# Mutational analysis of a minibinder against a transcriptional regulator

The target was a transcriptional regulator.

Target sequence: MPDDQRKVFLDNLVSGTAAHLPLAPGIKVSALHAGDRPGLALQVAREALQTGQLQRVLELRCEHALAFDGCFVYLDAQYALVIWHALPASNSALDKILSRMLSLAGLQALDTSSIR

Starting binder sequence: SKRRPYRIIFEAKSEEKALRLLRFLFKQAIEMFGIEIDVDVDSLSLEEVIEEFSKLGFRVYKKDGEYIIEDLEN

Computed backbone of the complex, before any changes:
């Protein structure tokens, strides 16, 4: 079940275990440190990026800064789109943060927490 | 503790839009890398924000209608 895999990912992330959650070809969520800061990253590989996706993500992040506060948007060394967020002080916020990252990327269709 | 690559490529139809995005991306960079600076980012001009990026080790330039932010080559 996709919801089970997401729950396992979030549990592994909290425990400090290496954690990966593939969502679609070329699209995954993983544990990722920014320097010494532990966090999670939604990564969209260069070959999976849609035309204008980075541009739209940047514009949304800038225009709706409070709604996406804490999300950091950039391209990595392989030109993958990365949306990174530090681990929150409260683990109860992780599920909502992941949904917010997916929303920012326009990947709501891959968000299992919104499926009823 | 190695700094992660920071690369952005974007289009802006006006210098005003470019400046708004650059100011935002500068705030993102300093927060992401844990850099403490005492700069009023929202008062920076286009040339000033580019200079501030350069002080952090990032080159900002325009090519073919796009703005590019990337690490300065070591």
């Amino acid at each position: 079940m996709p919801d089970d895999q997401r729950k396992v990912f979030l549990d592994n992330l909290v425990s400090g275990t290496a954690a990966h959650l593939p969502l679609a070809p070329g699209i995954k969520v993983s544990a990722l440190h920014a320097g010494d800061r532990p966090g999670l990253a939604l990564q969209v590989a260069r070959e999976a990026l849609q035309t204008g996706q980075l541009q739209r993500v940047l514009e949304l992040r800038c225009e709706h800064a409070l709604a996406f506060d804490g999300c950091f948007v950039y391209l990595d060394a392989q030109y993958a789109l990365v949306i990174w967020h530090a681990l929150p002080a409260s683990n109860s916020a992780l599920d909502k943060i992941l949904s917010r990252m997916l929303s920012l990327a326009g990947l709501q269709a891959l968000d299992t927490s919104s499926i009823r | 503790s190695k700094r992660r690559p920071y690369r952005i490529i974007f289009e802006a139809k006006s210098e005003e839009k470019a400046l708004r995005l650059l100011r935002f991306l500068f705030k993102q960079a300093i927060e992401m890398f844990g850099i403490e600076i005492d700069v009023d980012v929202d008062s920076l001009s286009l040339e000033e924000v580019i200079e501030e990026f350069s002080k952090l080790g990032f080159r900002v330039y325009k090519k073919d209608g796009e703005y590019i932010i990337e690490d300065l080559e070591n």

All structures and binding effects were predicted computationally, and none was measured.

1. Glu11Ser and Met32Val were introduced into the starting binder, the initial reference. The backbone of loop residue Glu11 hydrogen-bonded to target Gln55, while Met32, in the first helix, contacted target Phe72 and Tyr74 and bonded through its backbone to Arg37. The variant was expected to bind far more weakly than the reference. Ser11 added a bond to Gln55, but Val32 kept only Phe72, suggesting that valine was too short for this site.

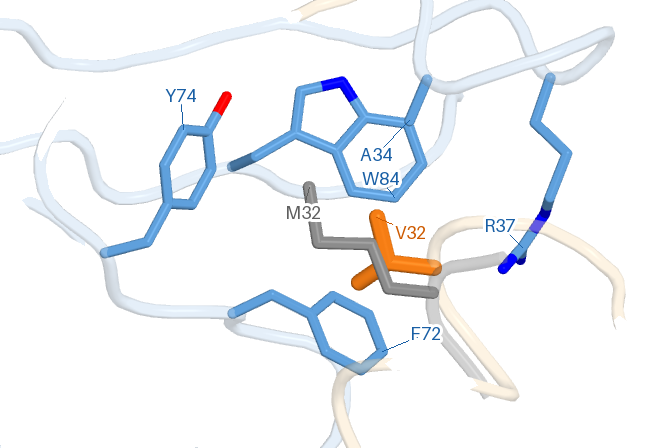
Met32Val with target Arg37, Phe72 and Tyr74, showing the old side chain in gray, the new one in orange and target residues in blue. Each close-up shows one of several predicted models, with close polar atoms joined by dashes; a bond that most other predictions lack is treated as absent in the text.

2. Ile8Lys was paired with Gln28Leu. Ile8, in the first strand, lay against target Leu58 and Tyr74; Gln28, in the first helix, contacted target Phe72 and Val73 and hydrogen-bonded to the Val73 backbone. On evaluation, predicted binding was much weaker. No reliable bound arrangement emerged, although placing a charge against nonpolar residues and removing a hydrogen-bonding amide were both plausible causes.

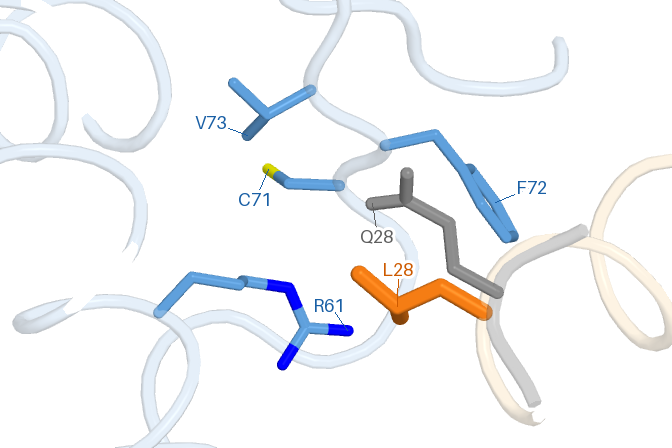
Gln28Leu with target Phe72 and Val73.

3. Arg7Tyr and Phe10Ser both altered the first strand. Arg7 paired backbone to backbone with target Leu75, contacted Leu75 and Tyr79, and bonded to the Asp76 backbone; Phe10 only grazed target Gln55 and Leu58. According to the prediction, the binder became far worse at holding the target. It shifted position, its Tyr6 took over the pairing with Leu75, and its Ile9 lost that residue. Phe10 may have supported the strand from within the binder.

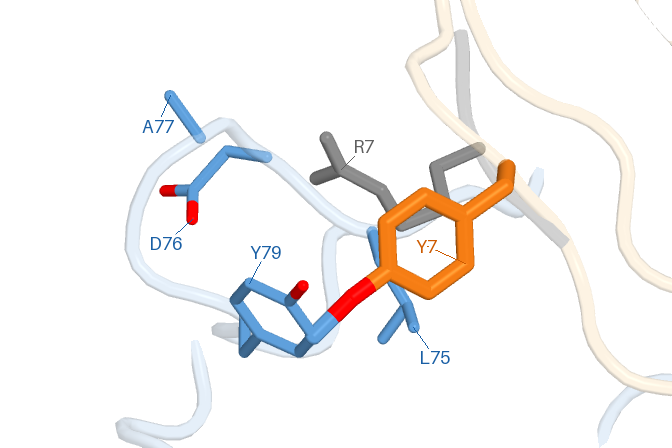
Arg7Tyr with target Leu75, Asp76 and Tyr79.

4. Ser1Arg, Arg7Lys and Phe10Trp changed the same two strand positions and the terminal serine, which lightly touched target Asp36. Introducing them brought a decline in predicted binding. Lys7 kept target Leu75 and Tyr79 but lost the bond to Asp76, Arg1 found no stable partner, and Trp10 remained peripheral. The individual contributions could not be separated.

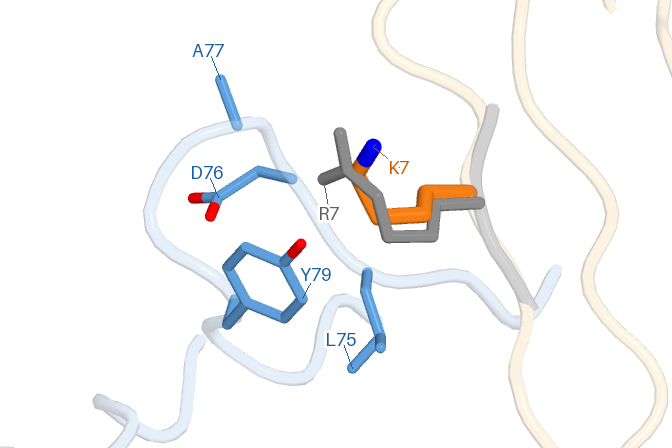
Arg7Lys with target Leu75, Asp76 and Tyr79.

5. Glu11Tyr and Arg20Met replaced the loop residue bonded to target Gln55 and a first-helix residue resting on target Cys62. The prediction flagged the pair as probably neutral for affinity. Tyr11 preserved the bond, as was reasonable for an interaction made by the backbone. Met20 had no persistent contact, suggesting that Arg20 had contributed little. The reference was retained.

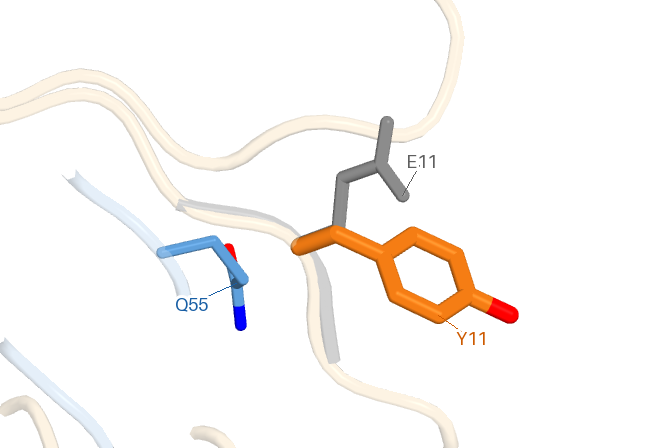
Glu11Tyr with target Gln55.

6. Phe10Tyr and Phe24Tyr added hydroxyls to the peripheral Phe10 and to Phe24, which met target Arg61 and Cys62 from the first helix. In the modelled complex, the change was strongly affinity-reducing. Tyr10 gained packing and a hydrogen bond to target Glu59, but Tyr24 exchanged Arg61 for target Ala65, and binder Arg7 lost its bond to target Asp76. Accommodating the hydroxyls may have disturbed the fit.

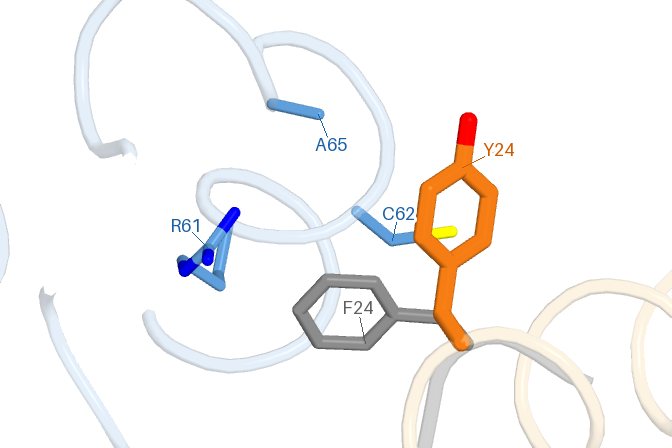
Phe24Tyr with target Arg61, Cys62 and Ala65.

7. Arg7Tyr was combined with Leu21Met and Leu46Ile. Arg7 paired with target Leu75, Leu21 in the first helix touched target Cys62, and Leu46 in the second helix had no lasting target contact. The variant was expected to bind more tightly and became the reference. Tyr7 kept the pairing and contact with target Tyr79, while Met21 spanned target Leu58, Glu59 and Cys62. Methionine's flexible reach may have helped, although binder Ile8 and Ile9 lost some packing. The result also implicated Phe10Ser in variant 3.

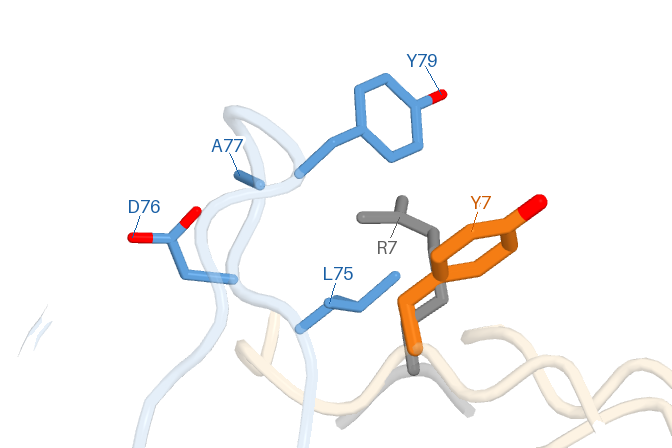
Arg7Tyr with target Leu75, Asp76, Ala77 and Tyr79.

8. Pro5Trp, Arg20Val and Gln28Tyr were made together. Loop residue Pro5 contacted target Tyr74 and Asp76, Arg20 now only brushed target Cys62, and Gln28 lay against target Phe72 and Val73. Computed binding was weaker than that of the reference. Trp5 lost Asp76, and Tyr28 lost packing with Val73 while keeping the hydrogen bond. Binder Glu31 also approached target Asp69, possibly adding charge repulsion.

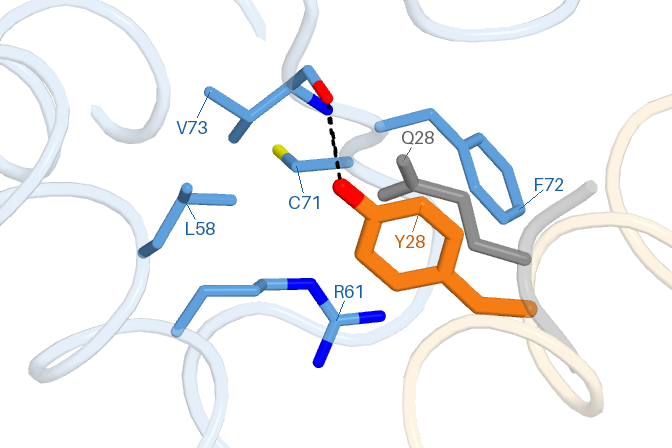
Gln28Tyr with target Arg61, Phe72 and Val73.

9. Pro5Ala and Gln28Glu again replaced the proline beside target Tyr74 and Asp76 and the glutamine bonded to target Val73. The prediction left the binder about as good at holding the target, and neither mutation was kept. Ala5 made only glancing contacts. Glu28 lost Val73 but formed a salt bridge with target Arg61, which may have compensated.

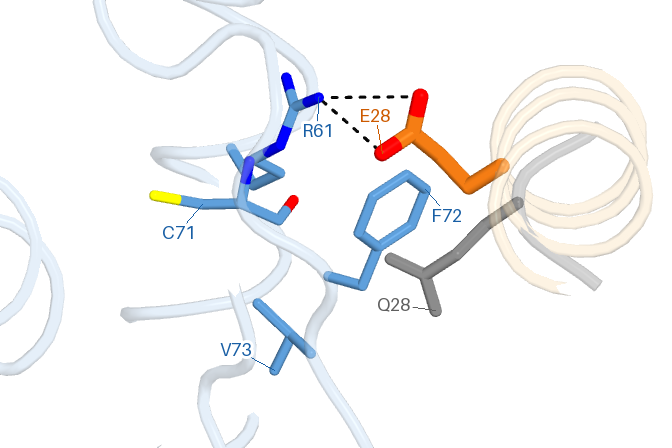
Gln28Glu with target Arg61, Phe72 and Val73.

10. Phe10His and Glu11His, both beside target Gln55, accompanied Glu31Val in the first helix. Glu31 contacted target Phe72 and bonded through its backbone to target Arg37. The mutations produced a large decline in predicted binding. Both histidines engaged Gln55, but Val31 lost the Arg37 bond, and binder Tyr7 no longer paired with target Leu75. The loss of these backbone anchors was a likely cause.

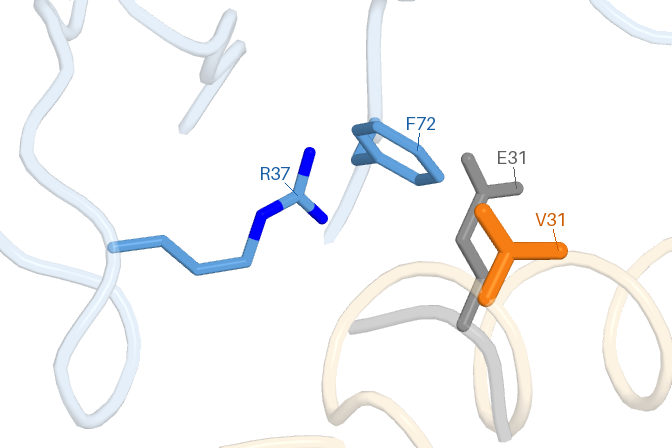
Glu31Val with target Arg37 and Phe72.

11. Gln28Tyr and Glu31Phe placed aromatic rings at two helix positions that contacted target Phe72. The pair was flagged for a large predicted affinity loss. Tyr28 engaged target Cys71, Phe72 and Val73, whereas Phe31 held neither Phe72 nor target Arg37. Added contacts at position 28 apparently did not offset disengagement at position 31.

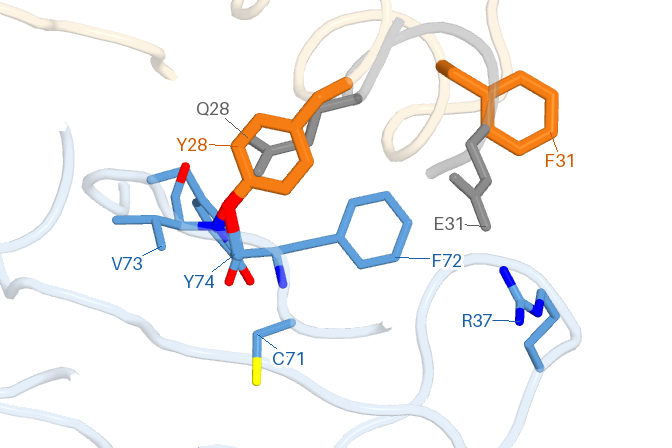
Gln28Tyr and Glu31Phe with target Arg37, Cys71, Phe72 and Val73.

12. Arg4Pro and Met32Leu changed a loop residue with no stable target contact and the methionine lying against target Phe72 and Tyr74. In the modelled complex, the change was affinity-enhancing, and the variant became the reference. Pro4 met target Ala34, while Leu32 kept both aromatic partners and added target Trp84 and a backbone bond to Arg37. Leucine probably fitted this aromatic patch well, and proline may have stiffened the loop, but neither was tested alone.

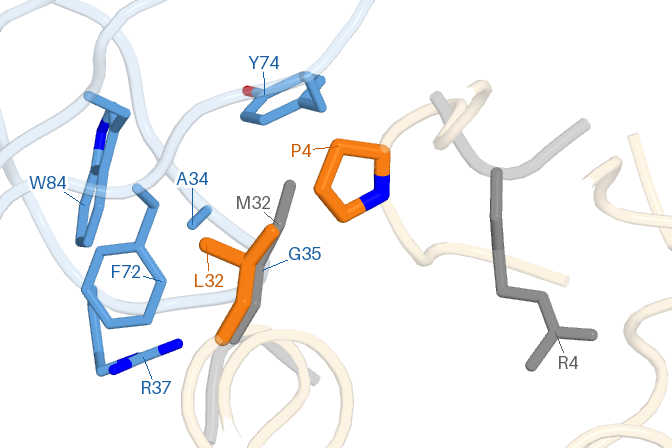
Met32Leu and Arg4Pro with target Ala34, Arg37, Phe72, Tyr74 and Trp84.

13. Pro5Ala was paired with Glu31Asp. Pro5 now contacted target Asp76 and Ala77, and Glu31 still engaged target Arg37 and Phe72. Tighter binding was expected, and both mutations were carried forward. Ala5 kept Ala77, Asp31 kept both partners, and binder Tyr7 regained target Tyr79, which it had lost in variant 12. These small differences did not clearly explain the gain.

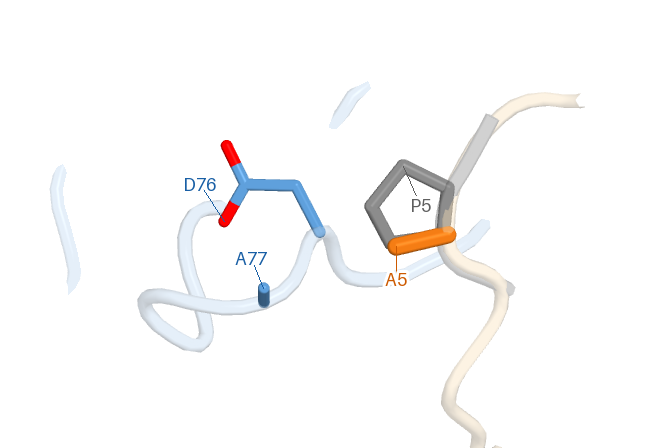
Pro5Ala with target Asp76 and Ala77.

14. Tyr7Arg and Phe24Lys replaced two rings with positive charges. Tyr7 contacted target Leu75, Asp76, Ala77 and Tyr79, and Phe24 covered target Arg61 and Cys62. Evaluation predicted weaker binding than for the reference. Arg7 added hydrogen bonds, but Lys24 lost Arg61, and binder Gln28 lost target Val73. Repulsion between Lys24 and Arg61 may have unsettled the helix contacts.

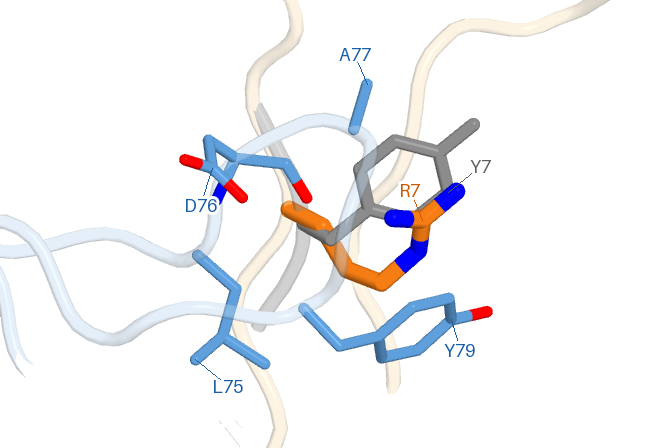
Tyr7Arg with target Leu75, Asp76, Ala77 and Tyr79.

15. Ile9Leu and Leu25Phe altered a strand residue contacting target Leu75 and Tyr79 and a first-helix residue that scarcely reached target Leu58. According to the prediction, binding was essentially unchanged, so the reference stood. Leu9 lost Leu75 while Phe25 settled against Leu58, and binder Lys17 formed a salt bridge with target Glu59. Gains and losses may have cancelled.

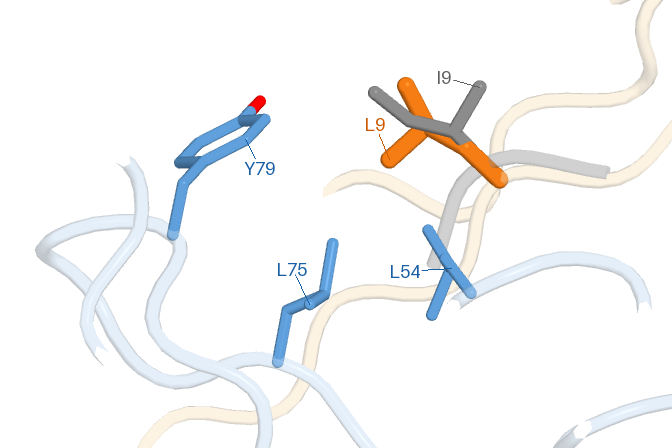
Ile9Leu with target Leu54, Leu75 and Tyr79.

16. Tyr6Trp, Met21Lys and Gln28Phe were combined. Loop residue Tyr6 rested on target Tyr74, Met21 contacted target Leu58 and Cys62, and Gln28 bonded to target Val73. Their introduction gave a steep decline in computed binding. Trp6 kept Tyr74, Lys21 traded its packing for a salt bridge with target Glu59, and Phe28 lacked the hydrogen bond. Binder Phe24 also lost target Arg61. The new charge pair seemingly could not cover these losses.

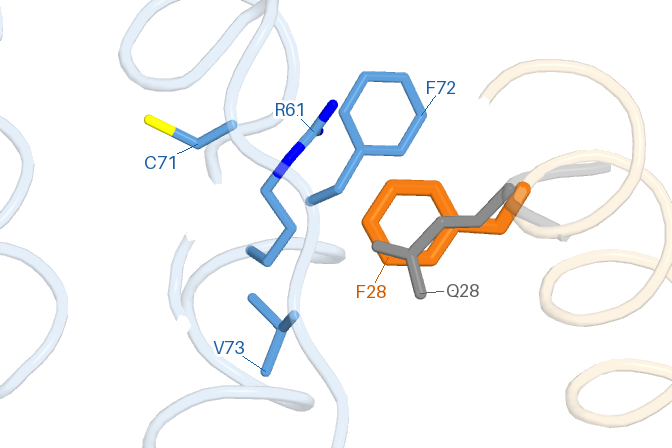
Gln28Phe with target Arg61, Phe72 and Val73.

17. Ser1Arg and Ala5Arg modified the N-terminal loop, where Ser1 now hydrogen-bonded to target Gly35 and Asp36, and Ala5 touched target Ala77. The prediction flagged a large affinity loss. Arg1 made no lasting contact, and Arg5 lay against target Asp76 and Ala77, both of which binder Tyr7 lost. The long side chains probably disrupted a closely fitted loop.

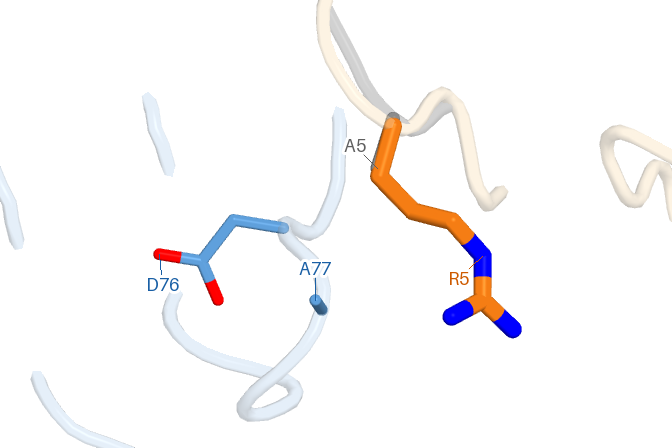
Ala5Arg with target Asp76 and Ala77.

Variant 13 was the best design overall and was predicted to bind far better than the starting binder, with a confidently modelled interface. It carried Arg4Pro, Pro5Ala, Arg7Tyr, Leu21Met, Glu31Asp, Met32Leu and Leu46Ile.

Final binder sequence: SKRPAYYIIFEAKSEEKALRMLRFLFKQAIDLFGIEIDVDVDSLSIEEVIEEFSKLGFRVYKKDGEYIIEDLEN

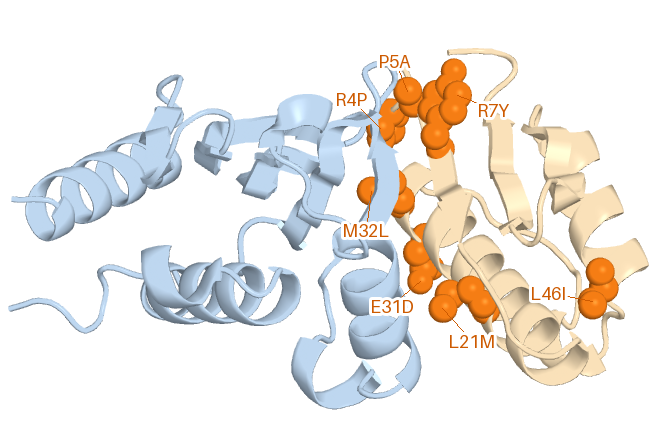
The final complex, with the target in pale blue, the binder in pale orange and side chains that differ from the start as orange spheres.

The predictions favored a binder that paired a strand with target Leu75 through position 7, with Tyr6, Tyr7, Ile8 and Ile9 supplying aromatic and aliphatic packing around target Tyr74, Leu75 and Tyr79. Along the helix, they favored nonpolar Met21 and Phe24 against target Leu58, Arg61 and Cys62, a polar residue such as Gln28 beside target Val73, an acidic residue at position 31 with its backbone bonded to target Arg37, and Leu32 against target Phe72, Tyr74 and Trp84. Compact Ser1, Pro4 and Ala5 suited the binder's loop, while positions 11 and 20 tolerated some change.

Because mutations were always combined, individual liabilities remained inferences. The predictions disfavored variants that replaced binder Phe10, put lysine at positions 8, 21 or 24, enlarged positions 1 or 5, placed leucine or an aromatic ring at 28, made 31 nonpolar, or shortened 32 to valine. Extra hydrogen bonds or salt bridges did not improve predicted binding when they came at the expense of established packing and backbone interactions.